The starting design was a helical minibinder of 75 residues, set against a patch of loops and strands on a bacterial gamma carbonic anhydrase family protein. Every structure and every effect on binding described here was predicted by computation, and none was measured.

Target: MQYSVAPFKGVWPQVEESVFLADGVRILGDVIIAQSANIWFNSVVRGDENAIRIGRFTNIQDNTTIHVQDTHSCTVGDYVTVGHNALLHGCRIANNCIIGMGSVIMNGVEIGENCIVGARSLITENKVIPPNSLVVGSPARVIRKLEPEQIEEIRESALHYNKLAIEYINYRKNV

Starting design: MRTEAERSRRFSPRETEDFLRRLARRLRRLAARNGPDEDLESVERFYLRLAADGRLTQNSLEGLDAWAEAYAASR

The predicted pose of the binder on its target:
Amino acid sequence: MQYSVAPFKGVWPQVEESVFLADGVRILGDVIIAQSANIWFNSVVRGDENAIRIGRFTNIQDNTTIHVQDTHSCTVGDYVTVGHNALLHGCRIANNCIIGMGSVIMNGVEIGENCIVGARSLITENKVIPPNSLVVGSPARVIRKLEPEQIEEIRESALHYNKLAIEYINYRKNV
Amino acid sequence: MRTEAERSRRFSPRETEDFLRRLARRLRRLAARNGPDEDLESVERFYLRLAADGRLTQNSLEGLDAWAEAYAASR
């Protein structure tokens, strides 16, 4: 099944030409997706109650839901990796983060740049995570600061996914 | 005991100024004890951005406290 990009109440998503959208992706309403982002199979980005912004070179992996409500928009920065089956709801995630697969990030959460959120973490409403943090658990806690090498690995993850997305784009052209 | 509504209430300008002075003192003490560290500058920049946007809350202070404990433990 193809991906869909649809309006809600006359508001159309704005998806940059370089963005890769996998099959089954649903993008609705007040959504802006920046250069070279890539959204993977069956993910839902539903900007019907507020705005959603997804930064450059950010990957949203399979079966992820990004939603909002009237009091909380959602912003995902540049070079962010959002792992499989994540739920991002009304939160702000700065640049160069990894959101581990299966994590739930609730309304009002602020995550600073260069953070790693461990797999299946729950970050409860309105929590504020400073930059360069390793955060794990349900409910999540800051465990320690990240080392420069770990921060660099975050950037490498985003670049790896960009290369993979380009391969999928090229495959579509040759099929 | 603070409720979630109390923890998420946006700081007033005076409360914001108080938080920023507290932040600066805390970061100076960490730098004096452990030497200069780009992480301290990143944390300061993050909270300055929240302050400029009027988004500081008690949750911001609790996040800073948790971060400082983790920072000290990693040294």

From the binder's third helix, F46 lay across target G112 and the stretch V128 to P131, while Y47 met target P130, as did W67 from the fourth helix. Binder E4, S8 and N59 gathered around target N126. Salt bridges joined binder D39, R45 and R55 to target K145, E113 and E110, respectively, and binder A70 and Y71 rested against target R144 and K145. Each candidate was made from, and compared with, the best design so far, called the parent.

For the first candidate, R55S with R75Y, the predicted verdict was worsened binding. Loop residue R55 had paired with target E110 while sitting near the like charge of target R92, and terminal R75 had been close to target K145. Neither replacement kept a steady contact. Binder R49 took up a salt bridge to E110, apparently without making up for the combined change.

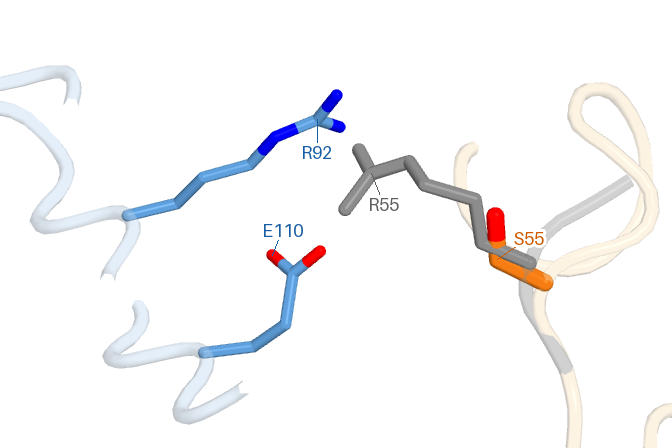
R55S beside target R92 and E110, with the old side chain gray, the new one orange and target residues blue. In every panel, a dashed line is a polar contact in that particular model; a bond that most other predictions lack is treated as absent in the text.

F46E with N59L was computed to be strongly unfavorable for binding. The binder could no longer be placed reliably. A carboxylate would poorly suit the largely nonpolar surface under F46, and leucine cannot make the hydrogen bond N59 had formed with the backbone of target N126. Either mutation could have been responsible.

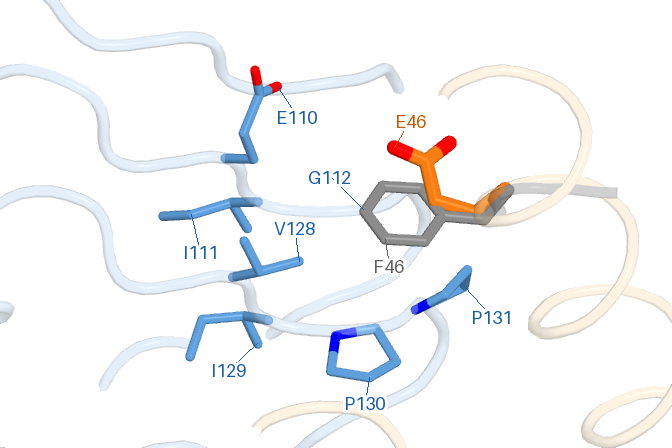
F46E laid onto the parent's pose, with target E110, I111, G112 and V128 to P131.

Per the model, Y47F probably enhanced recognition of the target. Tyrosine had contacted target P130, whereas phenylalanine reached V128 as well. Removing the hydroxyl may have let the ring settle against these nonpolar side chains, even though binder E4 now lay near the like charge of target E125. This candidate became the parent.

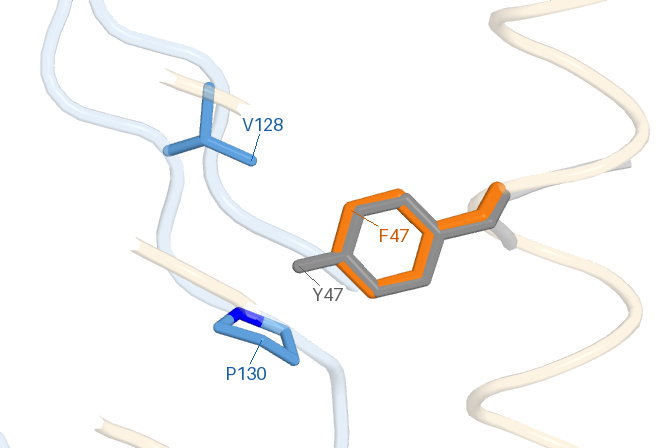
Y47F with target V128 and P130.

E4P with S8Q weakened predicted binding. Proline shed the proximity to target E125 but also lost the hydrogen bond and packing with target N126, and it may have disturbed the first helix. Q8 kept touching N126 and added a hydrogen bond of its own, evidently too little to rescue the pair.

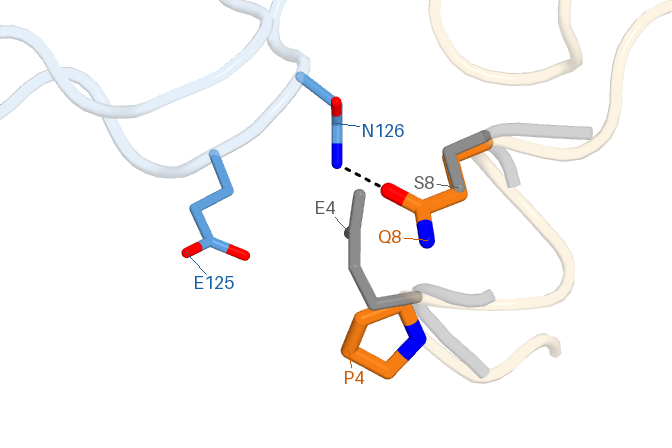
E4P and S8Q with target E125 and N126.

The modelled verdict on S60I was much worse binding. This serine in the fourth helix had only grazed target V128, yet with isoleucine no dependable docking emerged. So faint a contact does not explain the result, though a bulky, branched side chain may have lacked room.

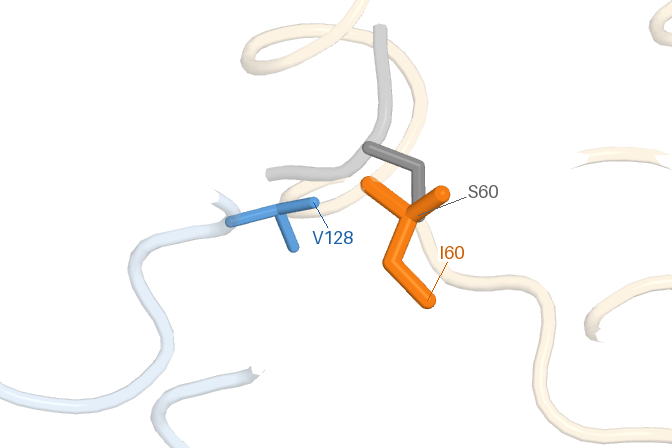
S60I with target V128.

The next candidate, F46S with S74Q, had a strongly unfavorable predicted effect. Its placement on the target was left uncertain. S74 had merely brushed target R144 and K145, so losing the broad contact of the F46 ring seemed the likelier cause, although the mutations were not separated.

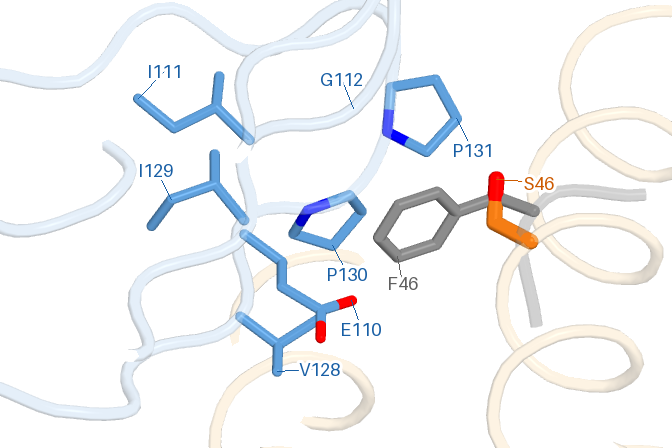
F46S with target E110, I111, G112 and V128 to P131.

According to the model, D37E with F47L probably impaired recognition. Leucine failed to hold the ring's contacts with target V128 and P130, and E37 lost the light touch that D37 had made on target K145. Binder F46 exchanged target I129 for I111, and binder S74 gained a hydrogen bond to the K145 backbone. Leucine may lack the reach and flat face that position 47 needed, but its share of the decline was not isolated.

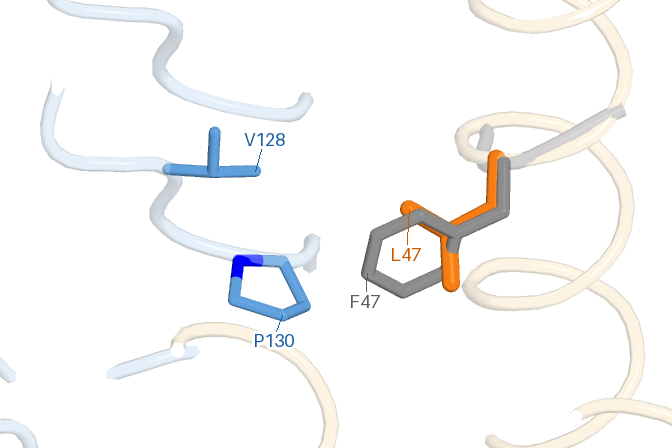
F47L with target V128 and P130.

R55Q was predicted to weaken binding greatly. Glutamine gave up the salt bridge to target E110, which it now scarcely reached, and the packing against target R92. Binder F46 also lost target I129. This single mutation suggested that arginine's interactions outweighed any repulsion from R92.

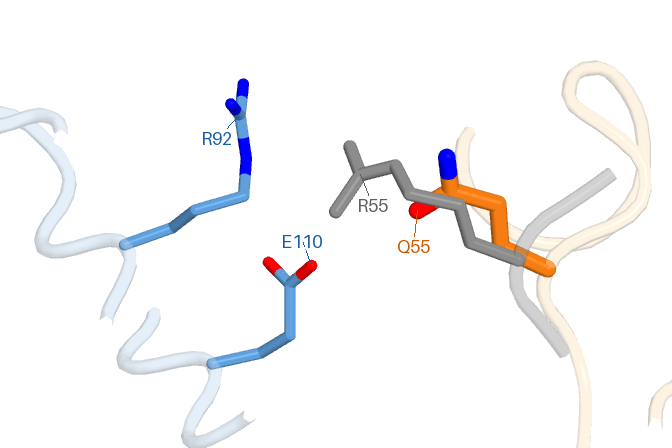
R55Q with target R92 and E110.

For F46S with R55K, the computed verdict was sharply worsened binding. Lysine preserved the positive charge that had paired with target E110, but the model found no convincing arrangement of the complex. With the F46 ring missing too, this said little about lysine as a substitute.

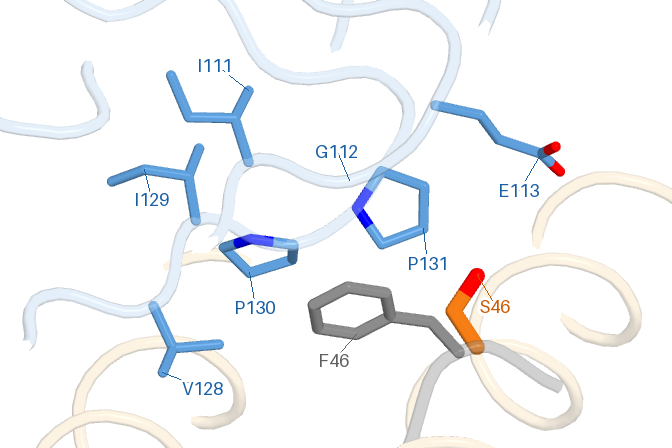
F46S with target I111, G112, E113 and V128 to P131.

D39K with F47H came out roughly neutral for predicted binding, and the parent was kept. K39 lost the hydrogen bond to target N132 and the salt bridge to target K145, but lay against both residues. H47 retained target P130 without V128. Binder S42 gained a hydrogen bond to target E113, while F46 lost target I129. The D39 salt bridge looked dispensable and a ring at 47 may have sufficed, though opposing effects could have cancelled.

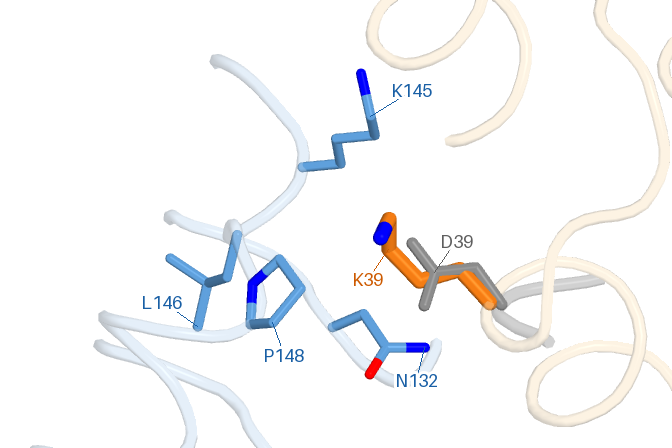
D39K with target N132, K145, L146 and P148.

In the model, S12T with D39S probably enhanced recognition. Loop position 12 had no steady target contact before or after. S39 kept the hydrogen bond to target N132 but gave up packing there and the salt bridge to target K145, and binder F46 lost target I129. These losses do not explain the gain, and neither mutation could be credited alone. Both were carried forward in the new parent.

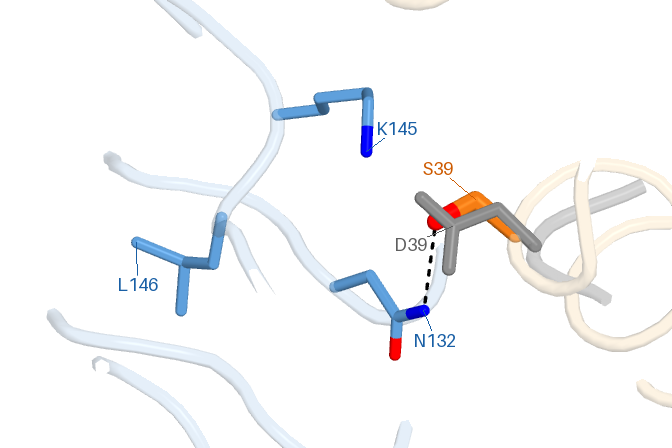
D39S with target N132, K145 and L146.

R55L weakened computed binding. Leucine made only glancing contact with target E110, and although binder F46 regained target I129, the candidate fell short. As with serine and glutamine, removing the charge that paired with E110 was the probable cost.

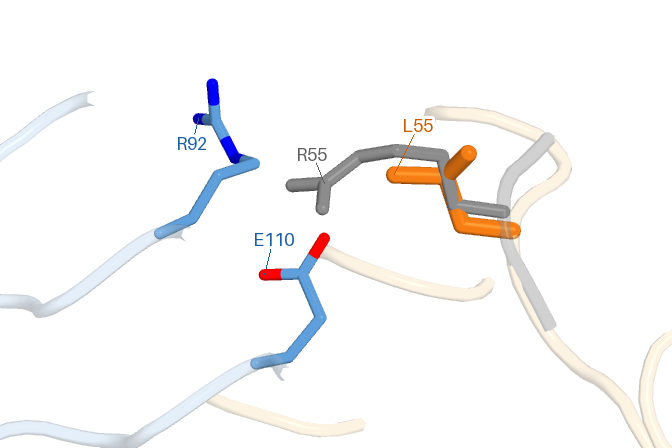
R55L with target R92 and E110.

The predicted verdict on P36E was steady binding. Neither proline nor glutamate at this loop position engaged the target consistently, which fit the lack of effect. The parent stayed.

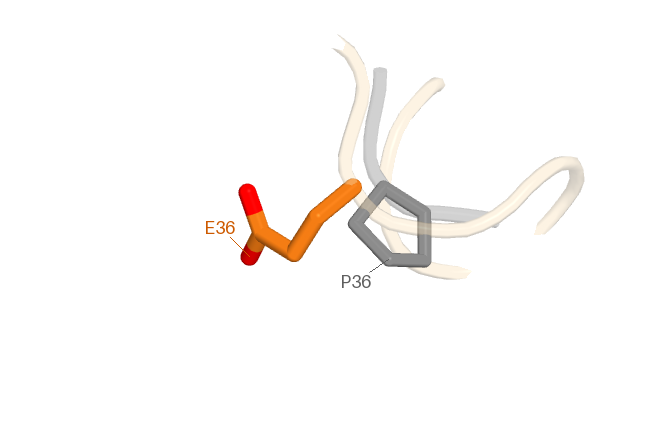
P36E, with no target residue near enough to draw.

D37Y with A70S was modelled as unfavorable for binding. In this parent D37 formed a salt bridge with target K145, which tyrosine could not replace. S70 traded alanine's packing against target V142 and I143 for hydrogen bonds to the backbone of I143 and R144. Binder S42 moved from target P131 to a hydrogen bond with target N132, which S39 lost, and binder V43 picked up P131. The new polar contacts apparently did not repay the losses, whichever mutation mattered more.

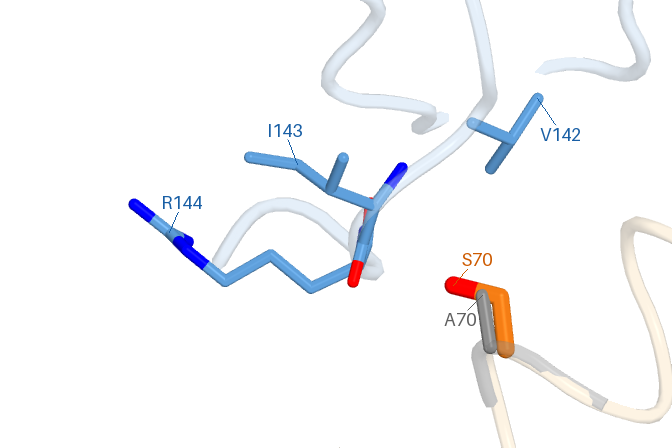
A70S with target V142, I143 and R144.

Per the model, M1R probably left recognition intact. The binder's first residue had no lasting target contact in either form, and the mutation was not kept.

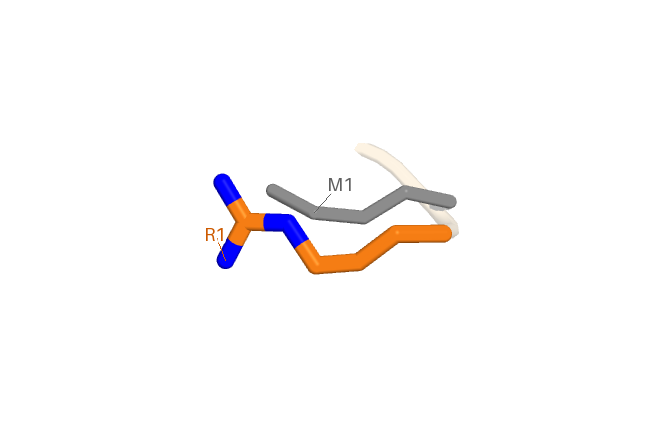
M1R, with no target residue near enough to draw.

The best design overall carried S12T, D39S and Y47F. It was predicted to bind far better than the start, with a confidently modelled interface.

Final design: MRTEAERSRRFTPRETEDFLRRLARRLRRLAARNGPDESLESVERFFLRLAADGRLTQNSLEGLDAWAEAYAASR

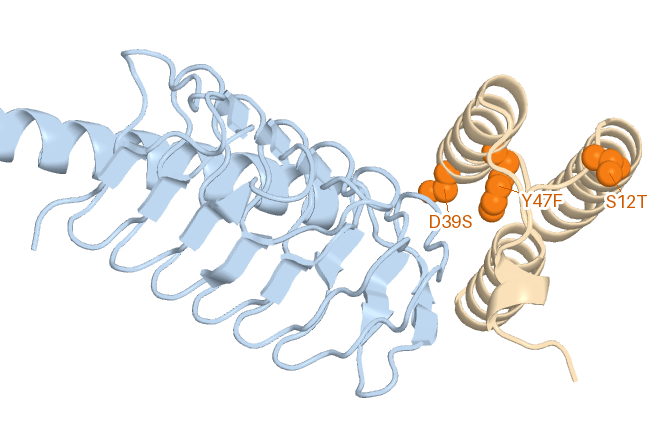
The whole final complex, target pale blue and binder pale orange, with side chains that differ from the start as orange spheres.

On this target, the predictions favored an aromatic core over V128, P130 and P131: phenylalanine at binder positions 46 and 47, with S42, V43 and W67 alongside. Around that core they favored arginine at 55 to pair with target E110. The best design also kept E4 and N59 hydrogen bonding to target N126, D37 pairing with target K145, S39 reaching target N132, and a small A70 against target V142 and I143, though these positions were only ever changed together with others. Positions 1 and 36 tolerated the charges tried. The predictions argued against uncharged residues at 55 and isoleucine at 60 and, on the evidence of paired mutations, against leucine at 47 and especially a small polar or acidic residue at 46.